Designing a minibinder against a prolyl oligopeptidase family serine peptidase

The target was a prolyl oligopeptidase family serine peptidase from Pseudomonadota, possibly a single domain of it.

Target sequence: GMGGLSFGGAVTLWTATESNLLAAASVANPVVSPSYYLFGSMKGEPFLKGLRDMWGLGAPEQTPERWKVLSPAFKLERIRAPILFQHSEQEYLYALDYLIPLLRAQRAELYVFANEPHQKFQPQHKLAVYARNVDWFRFWLQDYQDVAPEKAAQYARWRAIKAALPARGD

Starting minibinder sequence: MSELKKILEEMRDMGNRRDFLRFLRALKLRVEEEDNGDLLVVYDDDDDGEFSDDDEDDEYYKRLYEKYFKELRKYLKEYFGVN

Modelled complex:
Amino acid sequence: GMGGLSFGGAVTLWTATESNLLAAASVANPVVSPSYYLFGSMKGEPFLKGLRDMWGLGAPEQTPERWKVLSPAFKLERIRAPILFQHSEQEYLYALDYLIPLLRAQRAELYVFANEPHQKFQPQHKLAVYARNVDWFRFWLQDYQDVAPEKAAQYARWRAIKAALPARGD
Amino acid sequence: MSELKKILEEMRDMGNRRDFLRFLRALKLRVEEEDNGDLLVVYDDDDDGEFSDDDEDDEYYKRLYEKYFKELRKYLKEYFGVN
């Protein structure tokens, strides 16, 4: 399994598109994609400078092949791993182009944390992200389901995701 | 100003939670709200793939979603060479 925030999330999704080695993934923030660019560019030069500095990404007409390499939005069919998305309320629109198809295909689950910016600051949200990540990776890597009654619905959903995934390895 | 920019501004202006929740539900997704305002968004196993017509607001968000993805596909073809 693999998880990450910001840059680590981009590496996690890139790994999921380029390899069948991940059994599961967890992603805390939107990563670069056409929707990410379209919504973010409305913020102007500070956003655009960040794309250049962190990712080497210019406008689509300037660096189109680099966008295709880095963004999961162009490679959704390659993703075999189930993905847990745990995003802050202020950023969810940025991921629509890859998030919605994955959710509608029952390949993913999304939590959106109220009143949070890019980084989660509230202690309860940090605890929830950590605890859910532990549950998530134990479920996929160890076939373990916590018997706590309040988690029964969580595992029912995750079992449904598992049932909907194509057979690994054929 | 392109049609895509108008759609992006409309979606950005869905700033209140009710509009956002209706948008997600119109996308064939189940949305559950917790007491603290956090959301769980998952596949809706009770939905047969059609958008609800129970509410004119649901129809508005269905059309907004359809317009967004239609224009996004044009954008992807124009700037990235993909369908």

All structures and effects on binding described here were predicted by computer rather than measured.

The first design, M11W+M14I+E34V+N36L, was a poorer predicted binder than the start. In the binder's first helix, W11 kept methionine's contact with the target's F39 and also reached L96. The other changes removed faint contacts with the target's Y92, Y111 and the region around H125, while the binder's L29, L39 and V42 each lost a partner. The bulky indole may have disturbed the fit, though the changes could not be judged separately. The start remained the incumbent, the best design so far.

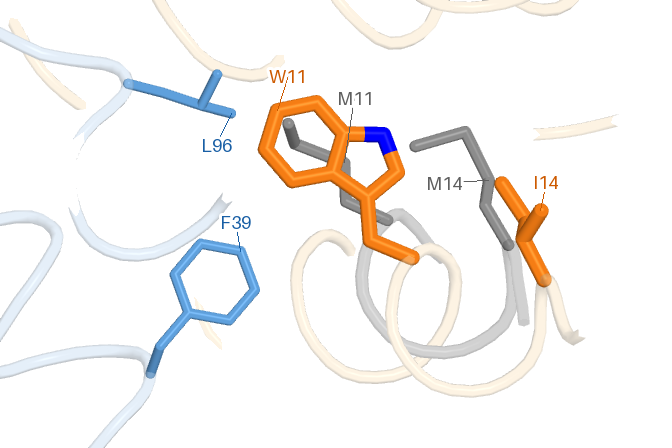
M11W and M14I near the target's F39 and L96, with old side chains in gray, new ones in orange and target residues in blue. Here and below, any dashes link polar atoms that lie close in one sampled model; the text goes by what most predictions agree on, which may be fewer bonds.

L8V+L24F+L39I gave a predicted gain. L24, in the second helix, had made no lasting contact, whereas F24 lay against the target's Y92, I100 and L110. The smaller V8 kept the target's L38 and F39 but let go of M42, and I39 preserved a backbone hydrogen bond to the target's V112 while losing the side-chain contact. An aromatic ring filling a hydrophobic patch was the likeliest explanation, although it was not tested alone. All three changes were carried forward in the new incumbent.

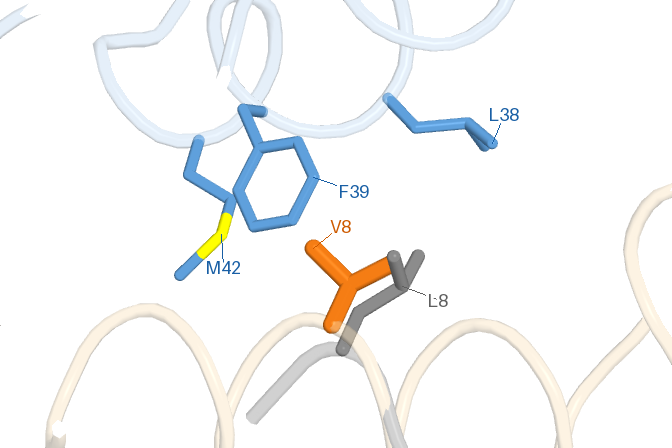
L8V beside the target's L38, F39 and M42.

R17Q+F20L+V42L+Y75R was predicted to weaken binding. In the second helix, Q17 only grazed the target, as arginine had, and L20 kept the target's Y92 but traded V112 for E89. On the second strand, L42 lost the target's E109, and in the third helix R75 gave up tyrosine's contact with the target's P60. Several small losses of packing may have added up, and the incumbent stayed.

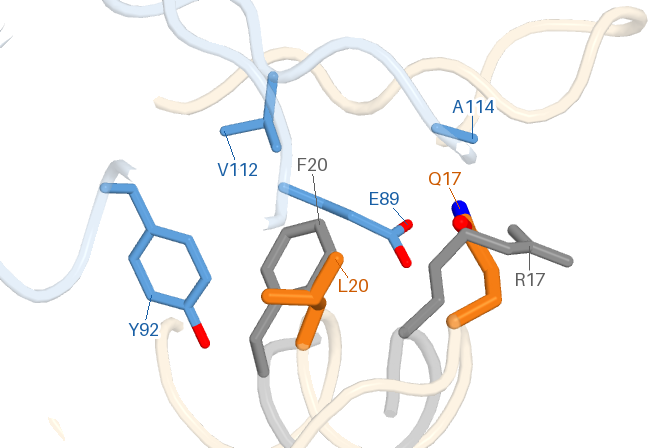
F20L and R17Q with the target's E89, Y92, V112 and A114.

R17G+F20Y+L29E+Y43M brought a large predicted loss, and the binder shifted on the target. Its loop residues L29 and Y43 had together covered the target's L103, R104 and Q106; E29 and M43 held none of these. Y20 made a backbone hydrogen bond with the target's Y92 and touched L93 but left V112, while G17 contributed little. A carboxylate is a poor substitute for leucine against nonpolar surface, so L29E was a plausible cause, though glycine could also have loosened the second helix.

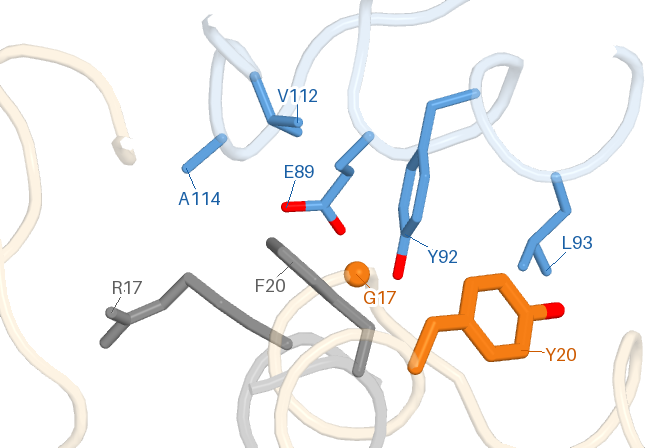
F20Y and R17G with the target's E89, Y92, L93, V112 and A114.

With V8F+R30W+F80E, the design was a much poorer predicted binder. F80, in the third helix, had nestled among the target's P60, P64, W67, K68 and F74, with a backbone hydrogen bond to K68. E80 merely brushed K68. F8 added the target's S35, and W30 removed a positive charge from near the target's R157, but the binder's M11 and Y68 both came off the target's F39. Emptying the largely hydrophobic pocket around W67 probably outweighed any benefit.

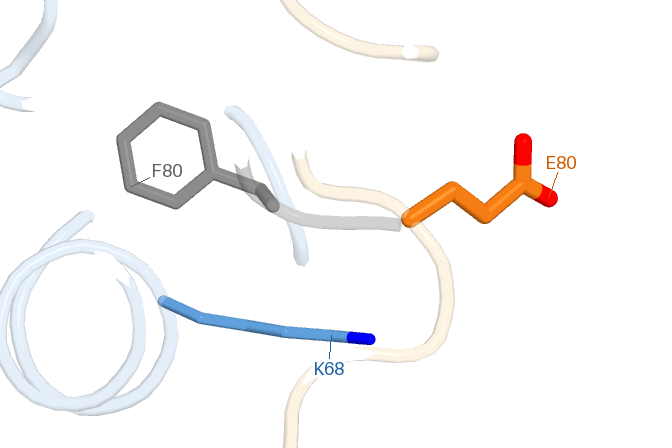
F80E near the target's K68, with the old binder laid onto the new pose.

F24L+V31I+Y43I produced a predicted loss against the incumbent. Back at leucine, position 24 lost the target's I100 and L110 and scarcely reached Y92. I43 kept the target's R104 and exchanged Q106 for L103, while position 31, on the first strand, stayed out of the interface. The result supported the value of the ring at 24, though the change at 43 may have contributed.

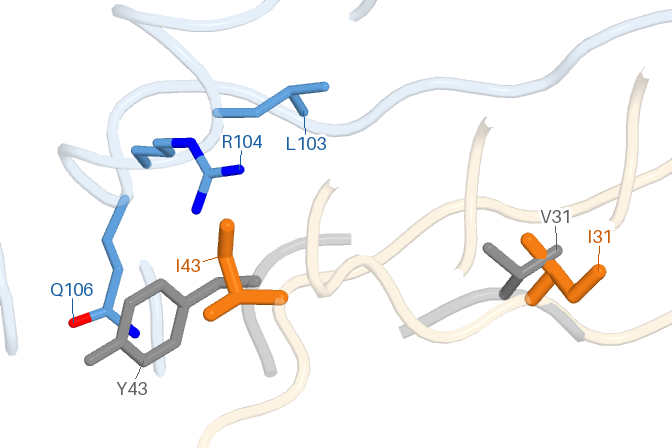
Y43I and V31I with the target's L103, R104 and Q106.

F23L+V41I+Y65H+F69W left predicted binding about the same. On the second strand, I41 retained both the backbone hydrogen bond and the packing with the target's L110, and H65 met the target's I100 as tyrosine had. L23 and W69 both lost the target's L96, but the binder's F24 picked it up, and its R18 formed a salt bridge with the target's E89. These gains may have offset the losses. None of the changes was kept.

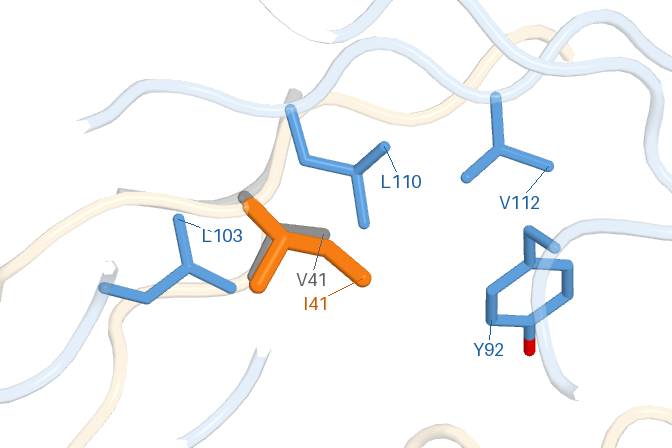
V41I among the target's Y92, L103, L110 and V112.

G15L+D38N+L76N also made no clear predicted difference. Where glycine had offered no side chain, L15 in the first helix reached the target's L93. On the second strand, N38 kept aspartate's hydrogen bond to the backbone of the target's A114 and added contact with Y111, but lost the bond to H125. In the third helix, N76 held the target's P34 and released F74. The exchanges appeared to balance, and the incumbent stood.

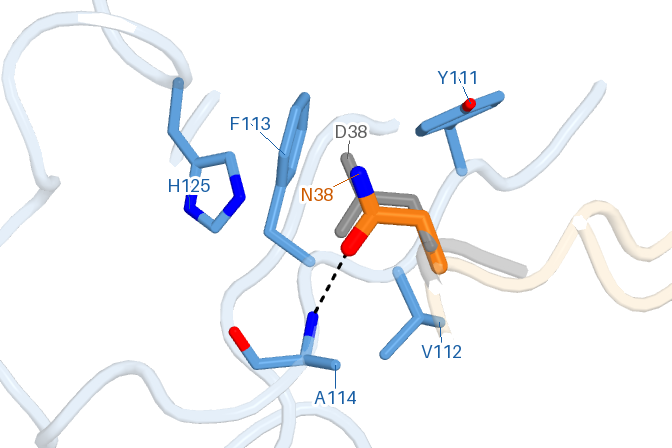
D38N with the target's Y111, V112, F113, A114 and H125.

For R17K+F20W+L40F+L76V, the prediction was essentially unchanged. W20 kept the target's Y92 and V112, extended to A114 and hydrogen-bonded to E89, something phenylalanine's ring cannot do. However, F40 lost the target's E109 and V76 lost F74, while K17 remained as peripheral as arginine. Any benefit at 20 may have been cancelled by those losses, and the design was set aside.

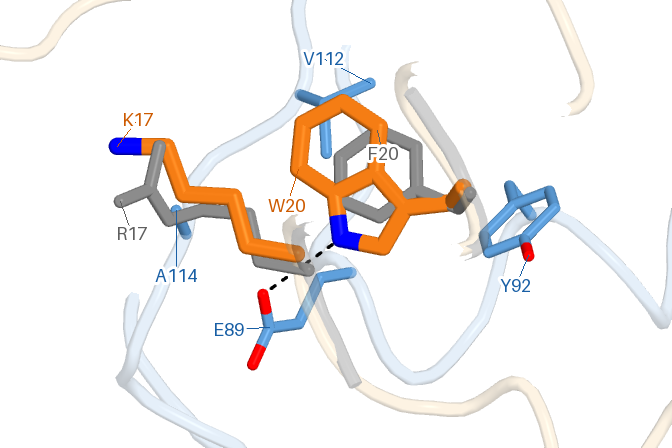
F20W and R17K with the target's E89, Y92, V112 and A114.

F20K+I39V+F69I+Y75D was predicted to bind about as well as the incumbent, and did not replace it. K20 preserved the contacts with the target's Y92 and V112 and added a salt bridge to E89. Lysine suits such a mixed site because it carries its charge at the end of a hydrocarbon chain. V39 kept its backbone bond to the target's V112, but I69 and D75 gave up third-helix contacts with the target's L96, D97 and P60, possibly masking a benefit.

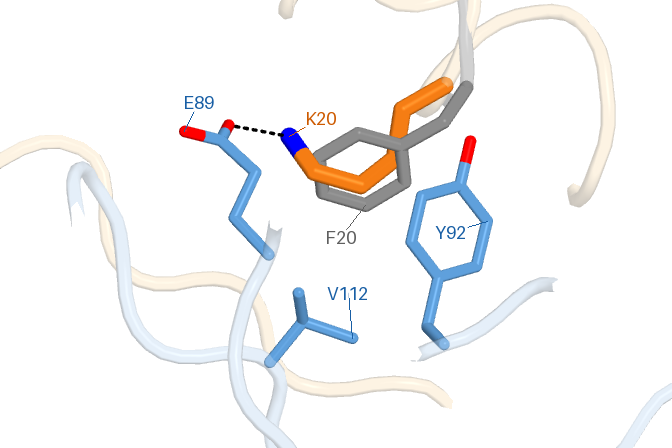
F20K beside the target's E89, Y92 and V112.

M11G+V41L+Y75L was predicted to weaken binding greatly. G11 lost methionine's contact with the target's F39, and glycine also tends to destabilize helices. L41 still paired with the target's L110, and L75 touched the target's P34 instead of P60. The effects spread further, as the binder's Y68 left the target's F39, F20 left Y92, and F24 moved from I100 to L96. Either the gap at 11 or leucine's different shape at 41 could have unsettled this packing.

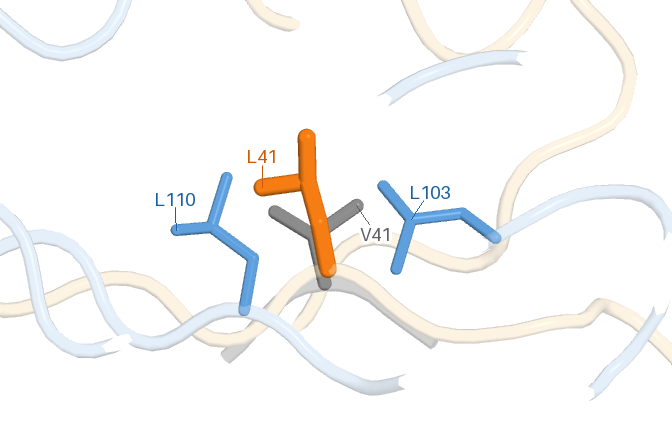
V41L beside the target's L103 and L110.

D38N+L76N+Y79K gave neither a predicted gain nor a loss. This time N38 kept the hydrogen bonds to the target's A114 and H125, and N76 touched both P34 and F74 on the target, so the contacts these asparagines had lost earlier were not inevitable casualties. In the third helix, K79 replaced tyrosine's packing against the target's E61 with a salt bridge and also reached P60. Exposed salt bridges often add little because water competes for both charges, which may have applied here. The incumbent remained.

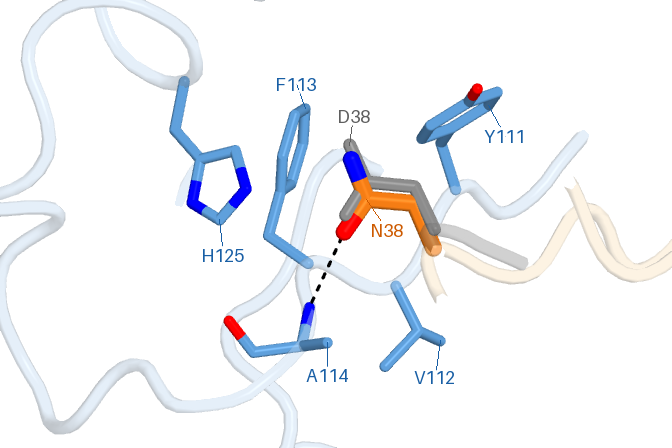
D38N with the target's Y111, V112, F113, A114 and H125.

L4N+F24H+L29V+E34D resulted in a large predicted loss. The binder could not be placed reliably, so its new contacts could not be read. In the incumbent, L4 had rested on the target's L38, F24 on Y92, I100 and L110, and L29 on L103 and R104, while E34 only skimmed Y111. Making several hydrophobic anchors smaller or more polar at once probably removed too much support.

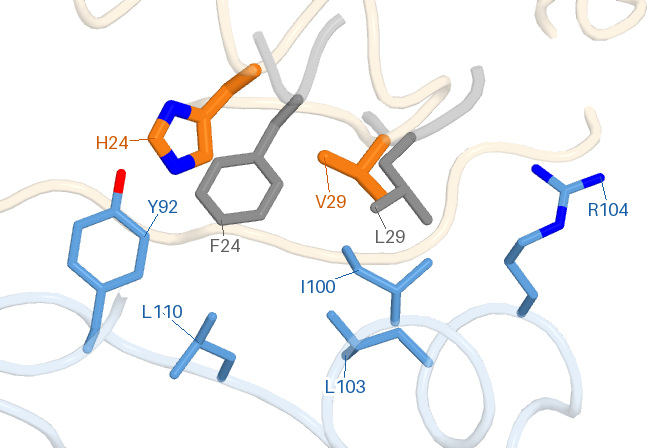
F24H and L29V with the target's Y92, I100, L103, R104 and L110.

R17K+D38Y+V41I came out level with the incumbent in predicted binding and was not adopted. Y38 gave up aspartate's hydrogen bonds but lay against the target's F113, H125 and A128 and bonded to the backbone of Q124. The binder's neighboring G37 took over a bond to the target's A114. I41 added contact with the target's V112, and K17 drifted clear. Position 38 thus seemed able to work through either a small polar group or a ring.

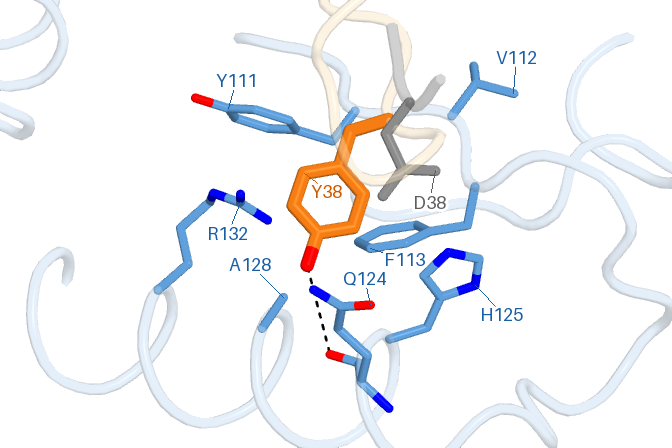
D38Y with the target's F113, Q124, H125 and A128.

G15L+F20K+D38N+L76N was predicted to strengthen binding. L15 now rested on the target's Y92, and K20 touched Y92 and V112 while forming its salt bridge to E89. N38 hydrogen-bonded to the target's A114 and H125, N76 kept P34 and F74, and the binder's I39 regained side-chain contact with the target's V112. The same design without F20K had been neutral, so the lysine made the difference in this background, although it may have needed its companions. All four changes passed into the new incumbent.

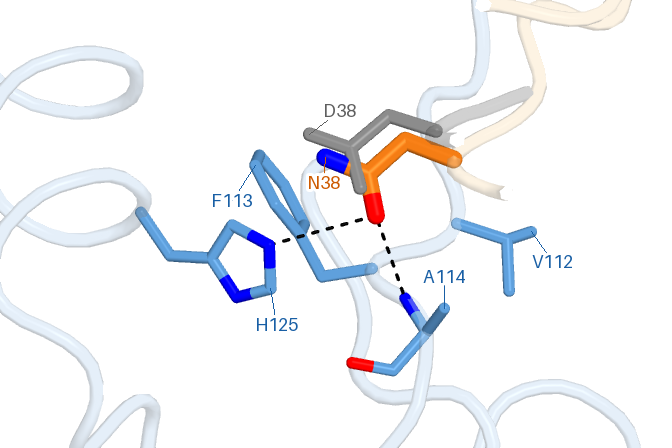
D38N with the target's V112, F113, A114 and H125.

F24Y+L29P+V42I+F69D made a far poorer predicted binder than this incumbent. Y24 retained phenylalanine's contacts, but P29 lost the target's L103 and R104, I42 lost E109 and R157, and D69 withdrew from D97. The binder's N38 also lost its hydrogen bonds to the target. Proline may have distorted the loop, aspartate may have been repelled by the target's D97, and tyrosine's hydroxyl may have been costly in a hydrophobic site. These possibilities could not be separated.

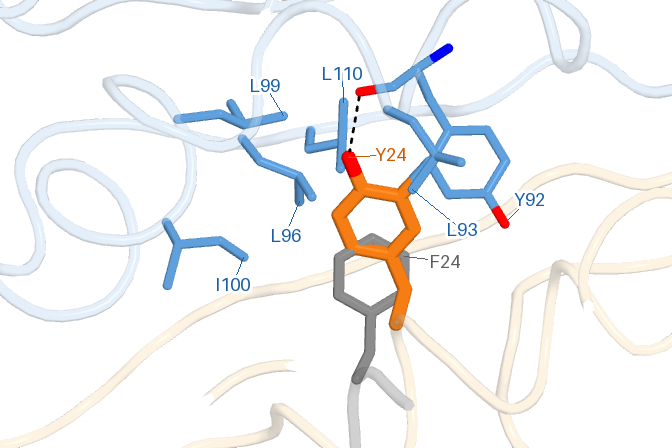
F24Y among the target's Y92, L96, I100 and L110.

N16M+L21V+K77R had no appreciable effect on predicted binding. In the loop between the first two helices, M16 reached the target's Q90 and L93, where asparagine had made no lasting contact. Positions 21 and 77 stayed off the target, while the binder's F23 and Y68 both lost the target's L96. New contact at the rim may simply have been traded for contact elsewhere, and the incumbent was retained.

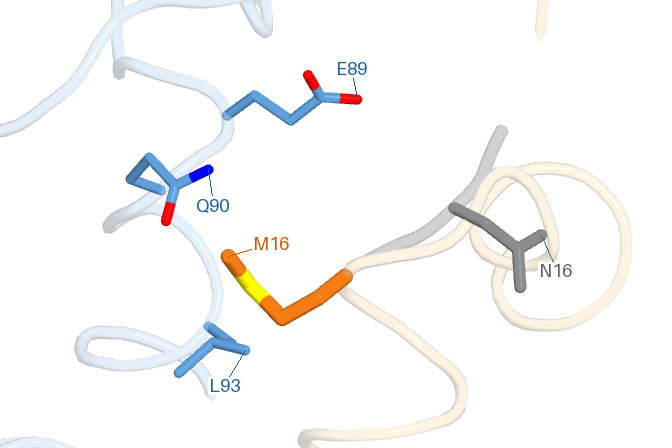
N16M near the target's E89, Q90 and L93, with the old binder laid onto the new pose.

V8I+I39K+L40I+F80H led to a predicted loss. I8 and I40 reproduced the contacts of the residues they replaced, while K39 kept the backbone bond to the target's V112 but not the packing. H80 still touched the target's P60, W67 and F74 and hydrogen-bonded to the backbone of P64, yet lost P34 and K68. The smaller, more polar ring probably filled this pocket less well, though K39 may have shared the cost.

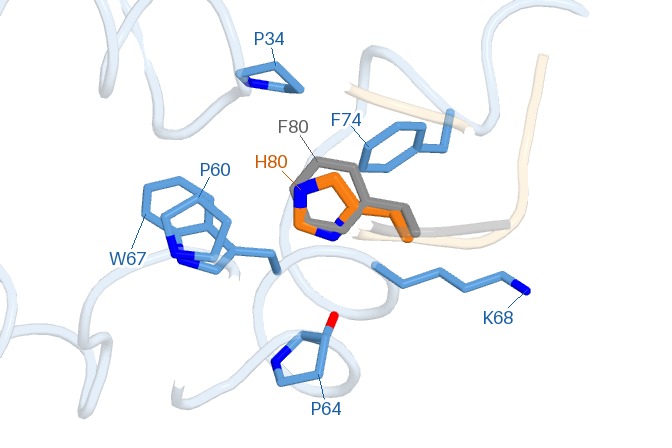
F80H among the target's P34, P60, P64, W67, K68 and F74.

The best design overall combined L8V+L24F+L39I with G15L+F20K+D38N+L76N. It was a far better predicted binder than the start, with a confidently modelled interface.

Final sequence: MSELKKIVEEMRDMLNRRDKLRFFRALKLRVEEEDNGNILVVYDDDDDGEFSDDDEDDEYYKRLYEKYFKELRKYNKEYFGVN

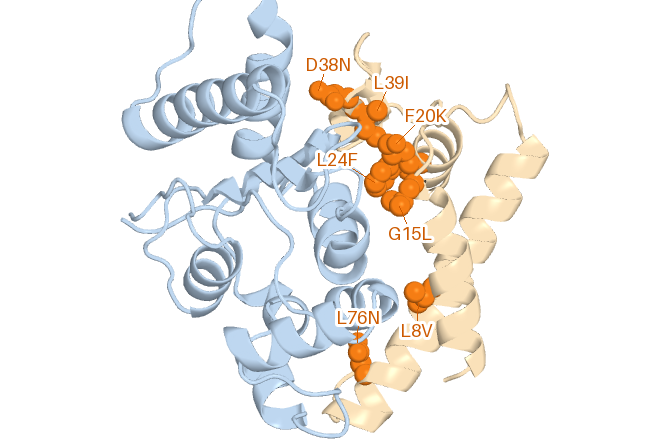
The final complex, with the target in pale blue, the binder in pale orange and side chains that differ from the start as orange spheres.

For this target, the predictions favored a binder strand at positions 38 to 42, with the backbones of 39 and 41 hydrogen-bonded to the target's V112 and L110. Valine or isoleucine suited 39 and 41, while 38 accepted aspartate, asparagine or tyrosine. Around that strand they favored hydrophobic anchors: phenylalanine at 24 against the target's Y92, I100 and L110, phenylalanine at 80 in the pocket around W67 and F74, leucine at 29 with tyrosine at 43 near R104, and methionine at 11 on F39. Lysine at 20, alongside leucine at 15, offered both packing against the target's Y92 and a charge for E89.

The predictions disfavored designs that made these anchors smaller, polar or charged, put glycine or tryptophan at 11, or replaced the binder's L29, V42 or Y43. Because changes came in groups, these warnings rested on recurring patterns rather than isolated tests. Added contacts were not enough on their own, and the favored designs gained new ones while keeping the strand pairing and the main anchors in place.